User: I want to learn what makes a nanobody better against one target, an ACT domain-containing protein from bacteria. Here are the two sequences I'm starting from.
Target: MSNVRQISVFVDNKPNQLAGVMKMIKECKINVRALSLADTSDFGIVRMIVNDTDKAVEKLKAASYAVTVTEVVAISIPDTPGQLSRVLDILGNRNVNLEYLYTFLGKSDRSVSFVIRVDDIENASVALNDGGIIQLTENDIAEM
Starting nanobody: EVQLVESGGGLVQAGGSLRLSCVASGITISNRGMAWYRQPPGNERDWVATIGPTKTYYADSVKGRFTVSRDNAKNTLYLQMNSLEPEDTATYYCWDFKSQIWGQGTLVTVSS

Computed backbone of the complex, before any changes:
């Protein structure tokens, strides 16, 4: 099962930096499926999952953005109390360190999807499968 | 007045190592967002590495070979470059996010 690729863009702490990145993505006709802004006082990190990672990276690099790609896990869980806590327990029981998480922009009637960055992708994927957690592929994300 | 002065560049054979220094004045670098960029001859400036308060980040082309660090007592940012390749040939610049100031650069030439 192939892992999902996250794009990270390092932006200056200037007004409208996120808007500039999003405008570039829109002009390339690339759909953003999940988005998070991690910020410090000095710079920001735009993290995103898109429907066409290779195209997005190519365009962002051509515009001289500081860009890197990271492997992450994407999951879908029921939108009911305790489901995220259960995922965290599954990972913790396997000693998988969760570095961060964020949500997909859309949701279905009965489920919520998350992006999860972990220190050990293969161990996390095995643990989540053993726990019955649905994992999304890049094809699943492209077809959202 | 913020100044960044890079040093440590030079000629090195492929597979070799260099450590670049960026001495800062007019600011205190502890916990500060700073970066290394490089400009290969005849090409655009490329991002190399960023250091934040608690984490470091690297361009995919240098992951595992380069390490950014700082010495707060000397107010100096470092770039340790190992396993150098001819493609690493560039002028290397230090960047401070908050002040938006570049250093003057230090040239690294990697020969085969």
């Amino acid at each position: 099962m192939s892992n999902v690729r996250q794009i990270s863009v390092f932006v200056d702490n200037k007004p409208n930096q996120l808007a500039g990145v999003m405008k570039m993505i829109k002009e390339c006709k690339i759909n953003v499926r999940a988005l998070s802004l991690a910020d410090t006082s000095d710079f920001g990190i735009v993290r995103m999952i898109v429907n066409d990672t290779d195209k997005a990276v190519e365009k962002l690099k051509a515009a001289s953005y500081a860009v890197t790609v990271t492997e992450v896990v994407a999951i879908s869980i029921p939108d009911t109390p305790g489901q995220l806590s259960r995922v965290l327990d599954i990972l913790g029981n396997r000693n998988v360190n969760l570095e961060y998480l964020y949500t997909f922009l859309g949701k279905s009637d009965r489920s919520v999807s998350f992006v999860i960055r972990v220190d050990d992708i293969e161990n996390a994927s095995v643990a989540l499968n053993d726990g019955g957690i649905i994992q999304l592929t890049e094809n699943d994300i492209a077809e959202m | 007045e913020v100044q960044l002065v890079e040093s440590g560049g030079g000629l090195v054979q492929a597979g070799g190592s260099l450590r670049l220094s960026c001495v800062a004045s007019g600011i205190t670098i502890s916990n500060r967002g700073m970066a290394w960029y490089r400009q290969p001859p005849g090409n655009e400036r490329d991002w190399v590495a960023t250091i934040g308060p608690t984490k470091t980040y690297y361009a995919d082309s240098v992951k595992g070979r380069f390490t950014v660090s700082r010495d707060n007592a000397k107010n100096t940012l470092y770039l340790q470059m190992n396993s150098l390749e001819p493609e690493d040939t560039a002028t290397y610049y230090c960047w401070d996010f908050k002040s938006q100031i570049w250093g003057q650069g230090t040239l690294v030439t990697v020969s085969s």
How does this design sit?

Advisor: First, a caution: the structures are computed, and every effect on binding comes from a structure prediction model's scoring of the interface, not from an experiment. Residues are numbered sequentially along each chain, so antibody numbering schemes don't apply.

The modelled nanobody covers a mostly greasy patch with a polar rim. Its framework Trp47 lies against the target's Phe10, Ala66, Val67 and Thr68. In CDR2, Thr50 meets Phe43, Tyr57 rests on Phe10, Phe43 and Ile45, and Lys55 forms a salt bridge with Glu99. Framework Asp60 and Lys63 hydrogen-bond to Thr68. CDR1 contributes a hydrogen bond from the backbone of Gly33 to Asp42. In CDR3, Phe97 packs against Asp12, Asp42 and Phe43, while Gln100 hydrogen-bonds to Lys14. This is the first baseline.

User: Take N31R + K98Q, one replacement in CDR1 and one in CDR3. What do the old residues do?

Advisor: Asn31 and Lys98 both just graze the target's Asp42. The pair is predicted to be strongly deleterious, so the baseline stands. The model finds no reliable docked arrangement, which leaves no new contacts to read. Giving up lysine's positive charge near an acidic residue may contribute, but the two replacements can't be separated.

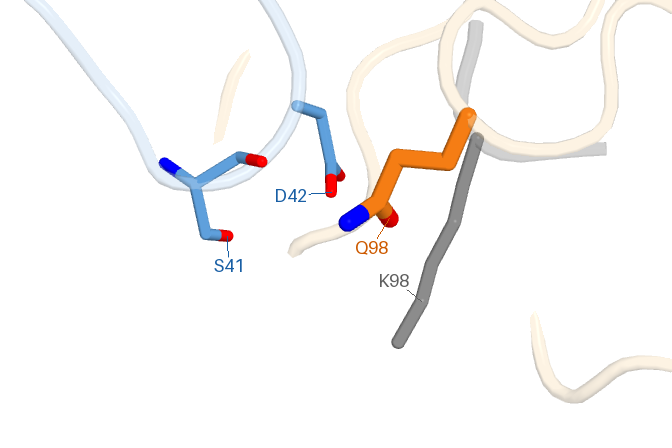
K98Q laid onto the earlier design's pose, with the old side chain gray, the new one orange and the target's Ser41 and Asp42 blue. In every panel, a dashed line is a polar contact in that particular model; the discussion ignores those that don't recur across predictions.

User: Now G52N + K55R, both in CDR2. Arginine keeps the positive charge, so does that matter?

Advisor: Lys55 holds the salt bridge with Glu99, and Gly52 lightly touches Phe43. Predicted affinity falls a long way, and the baseline is kept. No dependable pose remains, so the fate of the salt bridge is unknown. Since arginine preserves the charge, the added bulk and polarity of asparagine beside Phe43 may be the larger problem.

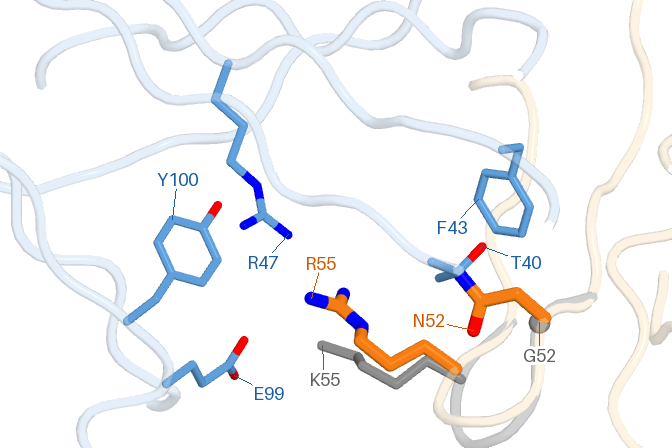
G52N and K55R laid onto the earlier design's pose, with the target's Thr40, Phe43, Arg47, Glu99 and Tyr100.

User: What about R32Q + T50S + Y58V, one in CDR1 and two in CDR2?

Advisor: Arg32 brushes Asp42, Thr50 packs against Phe43, and Tyr58 makes slight contact with Thr68. Together the replacements are expected to hurt badly, and none is carried forward. The binding mode can't be placed with confidence. One plausible factor is that serine offers Phe43 less nonpolar surface than threonine does.

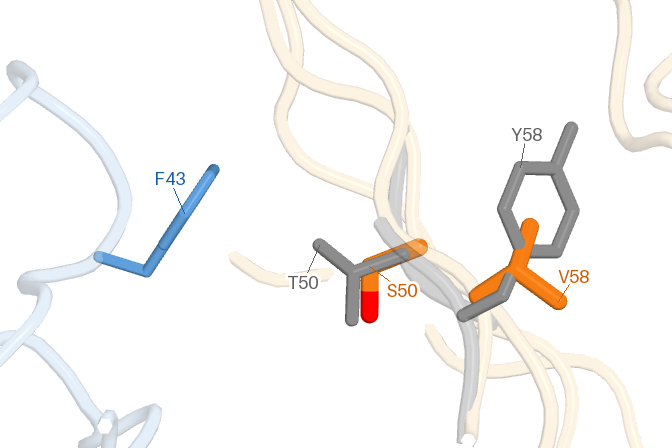
T50S and Y58V laid onto the earlier design's pose, with the target's Phe43.

User: The next step is P53A + Y58F, again in CDR2. What is there to lose?

Advisor: Little, judging by contacts: Pro53 only skims the target's Thr40, and Tyr58 only skims Thr68. This step is predicted to be beneficial, and both replacements enter the baseline. Ala53 has no lasting contact, while the backbone of Phe58 now hydrogen-bonds to Thr68. Phenylalanine keeps the aromatic ring without the polar hydroxyl, which may suit this spot, though the gain belongs to the pair.

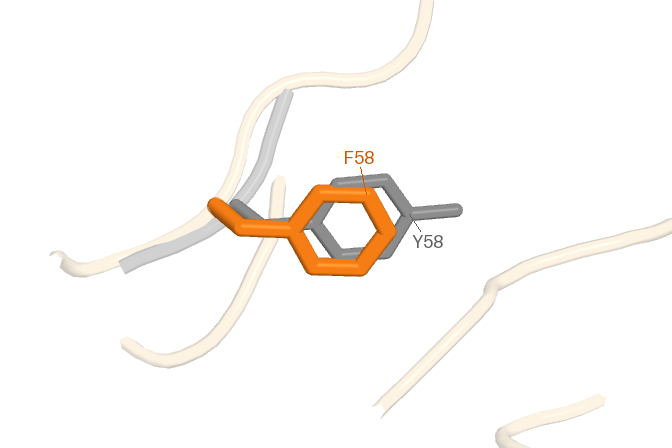
Y58F, with no target residue close enough to be drawn.

User: From there, T50L + T54G, both in CDR2?

Advisor: Thr50 packs against Phe43, and Thr54 has no steady partner on the target. Predicted affinity rises, and both replacements are kept. Leu50 now reaches Phe10 as well as Phe43; Gly54 still touches nothing consistently. Leucine's larger nonpolar side chain probably suits two phenylalanines better, though glycine's share is unknown.

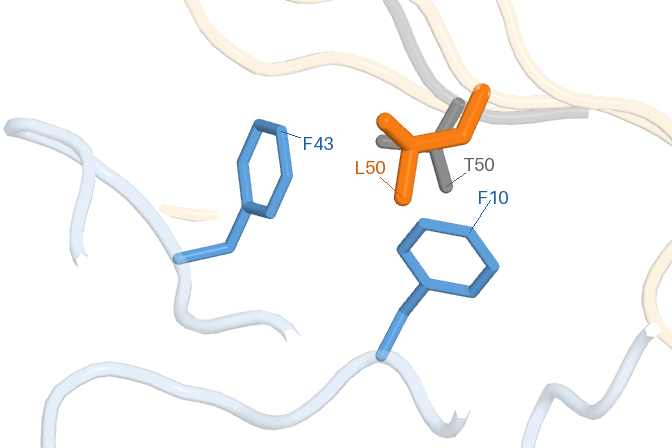
T50L, with the target's Phe10 and Phe43.

User: And R32N + G33R + F97K, which changes CDR1 and CDR3?

Advisor: Arg32 grazes Asp42, Gly33 hydrogen-bonds to Asp42 through its backbone, and Phe97 packs against Asp42 and Phe43. The combination is predicted to be severely deleterious, so the baseline is unchanged. The modelled complex loses any trustworthy arrangement. Replacing an aromatic ring with a charged chain beside Phe43 is a likely cost, despite the acidic residue nearby.

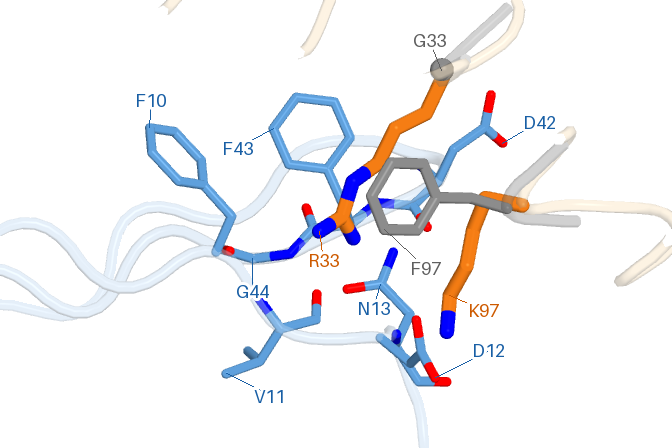
G33R and F97K laid onto the earlier design's pose, with target residues including Phe10, Asp12, Asp42 and Phe43.

User: Try N31S + L50I + Y57K. Isoleucine is close to leucine, isn't it?

Advisor: Yes, in size and greasiness. Leu50 packs against Phe10 and Phe43, Tyr57 against those two and Ile45, and Asn31 barely meets Asp42. The step is expected to hurt a great deal, and the baseline holds. No credible interface is left to describe. Lysine's charge in a greasy patch is the more obvious suspect, but the other two replacements aren't cleared.

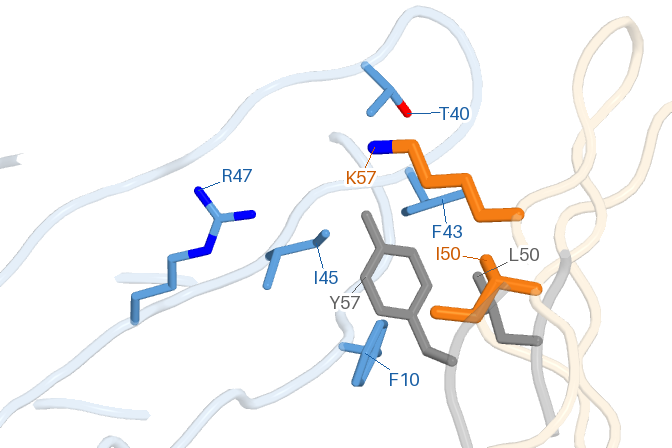
L50I and Y57K, with the target's Phe10, Thr40, Phe43, Ile45 and Arg47.

User: Then L50Q + Y57F, which at least keeps a ring at 57?

Advisor: The old residues are the same CDR2 pair, Leu50 on Phe10 and Phe43, and Tyr57 on Phe10, Phe43 and Ile45. Predicted affinity drops sharply, and neither replacement is kept. The model can't settle on a pose. Glutamine's polar side chain probably suits the two phenylalanines poorly; whether losing tyrosine's hydroxyl also matters can't be told.

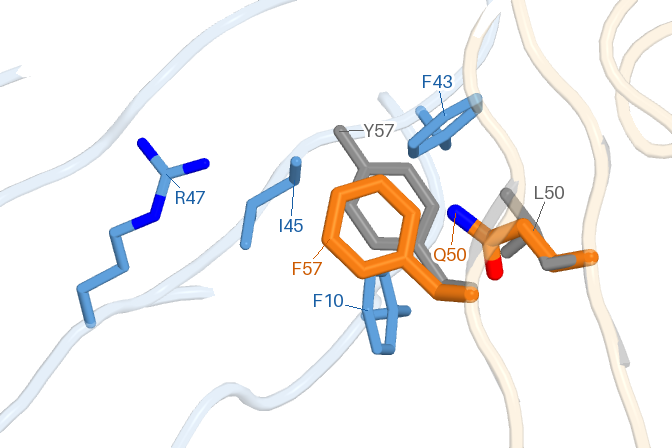
L50Q and Y57F laid onto the earlier design's pose, with the target's Phe10, Phe43, Ile45 and Arg47.

User: Now N31G + A53P + K55D. Doesn't that reverse a charge and bring back the original proline?

Advisor: It does both. In the current baseline, Asn31 just touches Asp42, while Ala53 and Lys55 have no steady contact; the starting design's salt bridge to Glu99 is already gone. The step is expected to help, and all three replacements are carried forward. Gly31 still only touches Asp42 lightly, and Pro53 and Asp55 stay free of lasting contact. The contacts don't explain the gain.

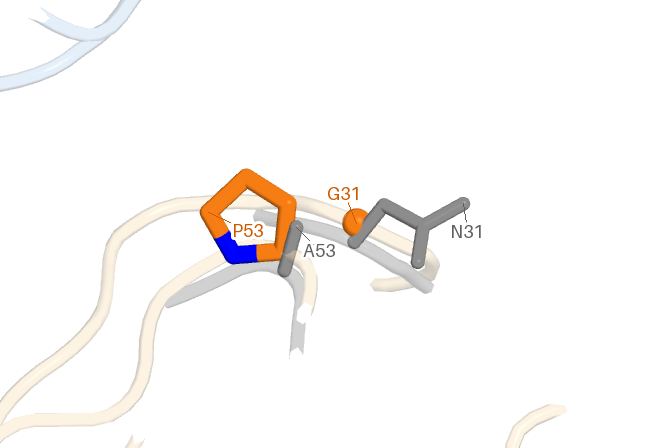
N31G and A53P, with no target residue close enough to be drawn.

User: How about A59H + F97I, in CDR2 and CDR3?

Advisor: Ala59 grazes Thr68, and Phe97 packs against Asp12, Asp42 and Phe43. The pair is predicted to be highly deleterious, leaving the baseline as it was. Nothing reliable can be said about new contacts. Isoleucine is nonpolar but lacks the aromatic ring, which may matter here; histidine's bulk could also contribute.

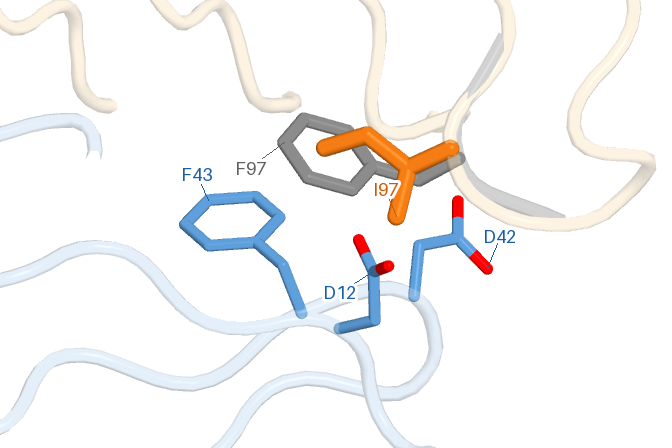
F97I laid onto the earlier design's pose, with the target's Asp12, Asp42 and Phe43.

User: And I51T + Y57L, both in CDR2?

Advisor: Ile51 has no steady target contact, while Tyr57 now packs against Phe10 and Ile45. Predicted affinity falls steeply, and the baseline remains. The docking becomes too uncertain to interpret. Leucine is greasy but not aromatic, so the loss of tyrosine's ring is a reasonable suspect, with threonine's effect unresolved.

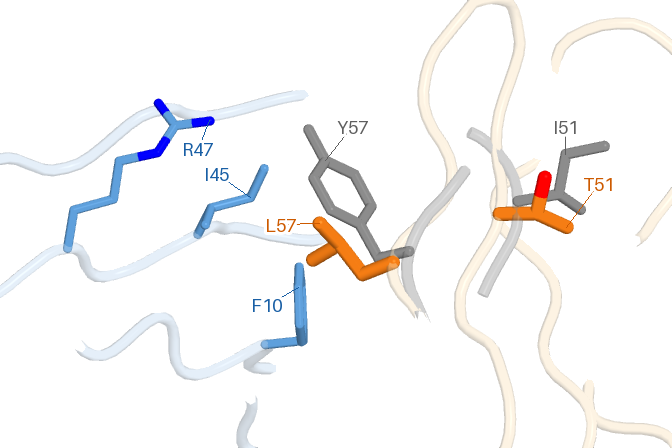
I51T and Y57L laid onto the earlier design's pose, with the target's Phe10, Ile45 and Arg47.

User: What if three glycines gain side chains: G31N + G33Y + G52S?

Advisor: Gly31 lightly touches Asp42, Gly33 gives it a backbone hydrogen bond, and Gly52 lightly touches Phe43. The step is expected to be very harmful, and all three glycines stay. No convincing pose survives. Added bulk where the chains sit close together is a likely cause, most of all tyrosine at 33, but the step doesn't isolate it.

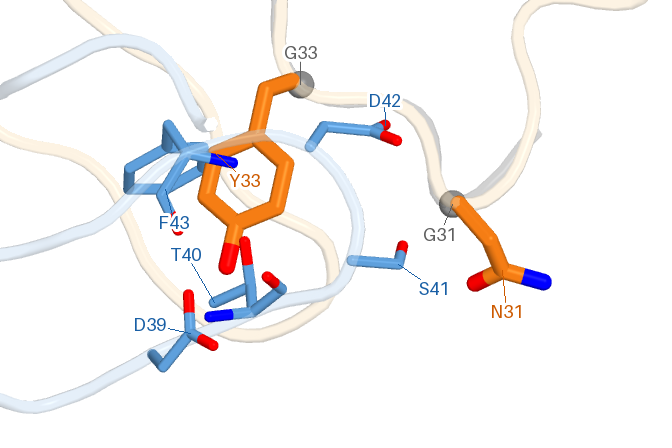
G31N and G33Y laid onto the earlier design's pose, with the target's Asp39, Thr40, Ser41, Asp42 and Phe43.

User: Would more tyrosine help, as L50Y + F97Y?

Advisor: Leu50 packs against Phe10 and Phe43, and Phe97 against Asp12, Asp42 and Phe43. The pair is predicted to be strongly deleterious, and the baseline persists. Again the model offers no pose worth reading. Both replacements bring a polar hydroxyl to contacts made by nonpolar side chains, which may be part of the trouble.

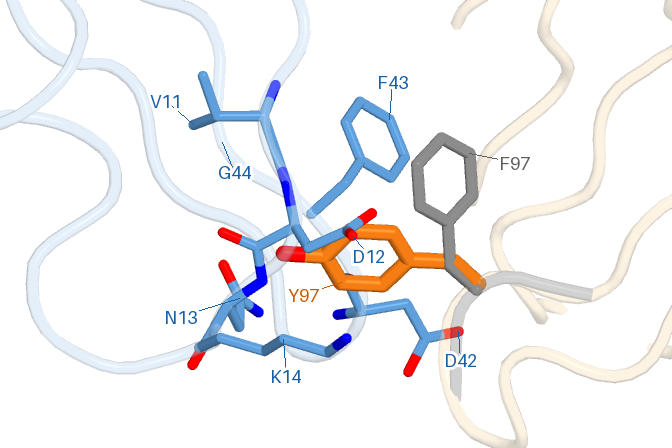
F97Y laid onto the earlier design's pose, with target residues including Asp12, Lys14, Asp42 and Phe43.

User: Then L50F + F58P, a greasy ring at 50 and a proline at 58?

Advisor: Leu50 sits on Phe10 and Phe43, and Phe58 hydrogen-bonds to Thr68 through its backbone. Predicted affinity plunges, and both old residues stay. The new contacts can't be determined. Proline restricts the backbone just where the backbone does the bonding, a plausible cause, though phenylalanine's greater size at 50 may also count.

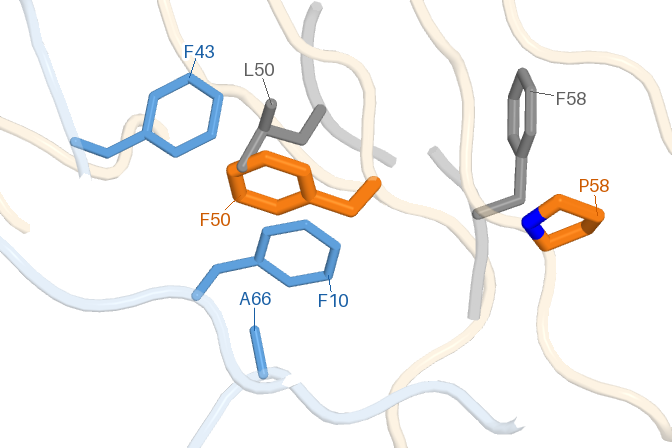
L50F and F58P, with the target's Phe10, Phe43 and Ala66.

User: And G52A + W95L, a small addition in CDR2 and a smaller side chain in CDR3?

Advisor: Gly52 barely meets Phe43, and Trp95 barely meets Asp12. The step is predicted to be deleterious, plainly but less drastically than a collapse of the pose, and the baseline is retained. Ala52 does pack against Phe43, but Leu95 has no steady contact. Elsewhere, Phe97 loses its packing on Asp42, and Gln100 loses its hydrogen bond to Lys14. The new greasy contact apparently doesn't repay those losses.

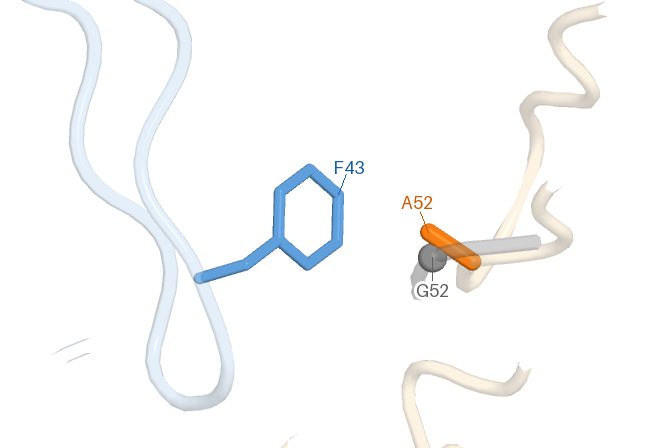
G52A, with the target's Phe43.

User: Which design stands at the end?

Advisor: The baseline set by N31G + A53P + K55D is the overall best, and its predicted affinity is far above the start's. Relative to the start it carries N31G, T50L, T54G, K55D and Y58F, with the original Pro53 restored. The model is only moderately confident in its interface.
Final nanobody: EVQLVESGGGLVQAGGSLRLSCVASGITISGRGMAWYRQPPGNERDWVALIGPGDTYFADSVKGRFTVSRDNAKNTLYLQMNSLEPEDTATYYCWDFKSQIWGQGTLVTVSS

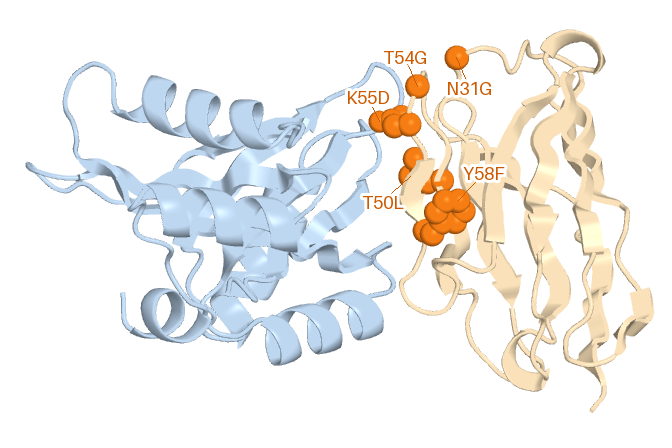
The whole final complex, target pale blue and nanobody pale orange, with the side chains that differ from the start as orange spheres.

User: So what does this target want from a binder?

Advisor: The predictions favor a greasy center with a polar rim. At the center, they favor leucine at 50 against Phe10 and Phe43, tyrosine at 57 against Phe10 and Ile45, and phenylalanine at 97 against Phe43 and its acidic neighbors. Every other residue tried at 50 after leucine, and every one tried at 57 or 97, ranks far worse, though always in company, so no single replacement is proven at fault. Trp47 covers Phe10, Ala66, Val67 and Thr68 throughout, but is never varied.

Around that center, Asp60 and Lys63 hydrogen-bond to Thr68 and the backbone of Val69, and Gln100 bonds to Lys14; these are also untested and worth preserving. Phenylalanine at 58 goes with a backbone bond to Thr68, while valine and proline there appear only in losing steps.

Glycine looks safest at 33 and 52, where every larger side chain tried comes with a loss, and it is also the favored residue at 31. Position 55 seems more forgiving, since aspartate arrives in a winning step. What to avoid, tentatively, is charge or extra polarity against Phe10 and Phe43, and bulk at the glycines facing Asp42 and Phe43. Whether any of these designs really binds remains unknown.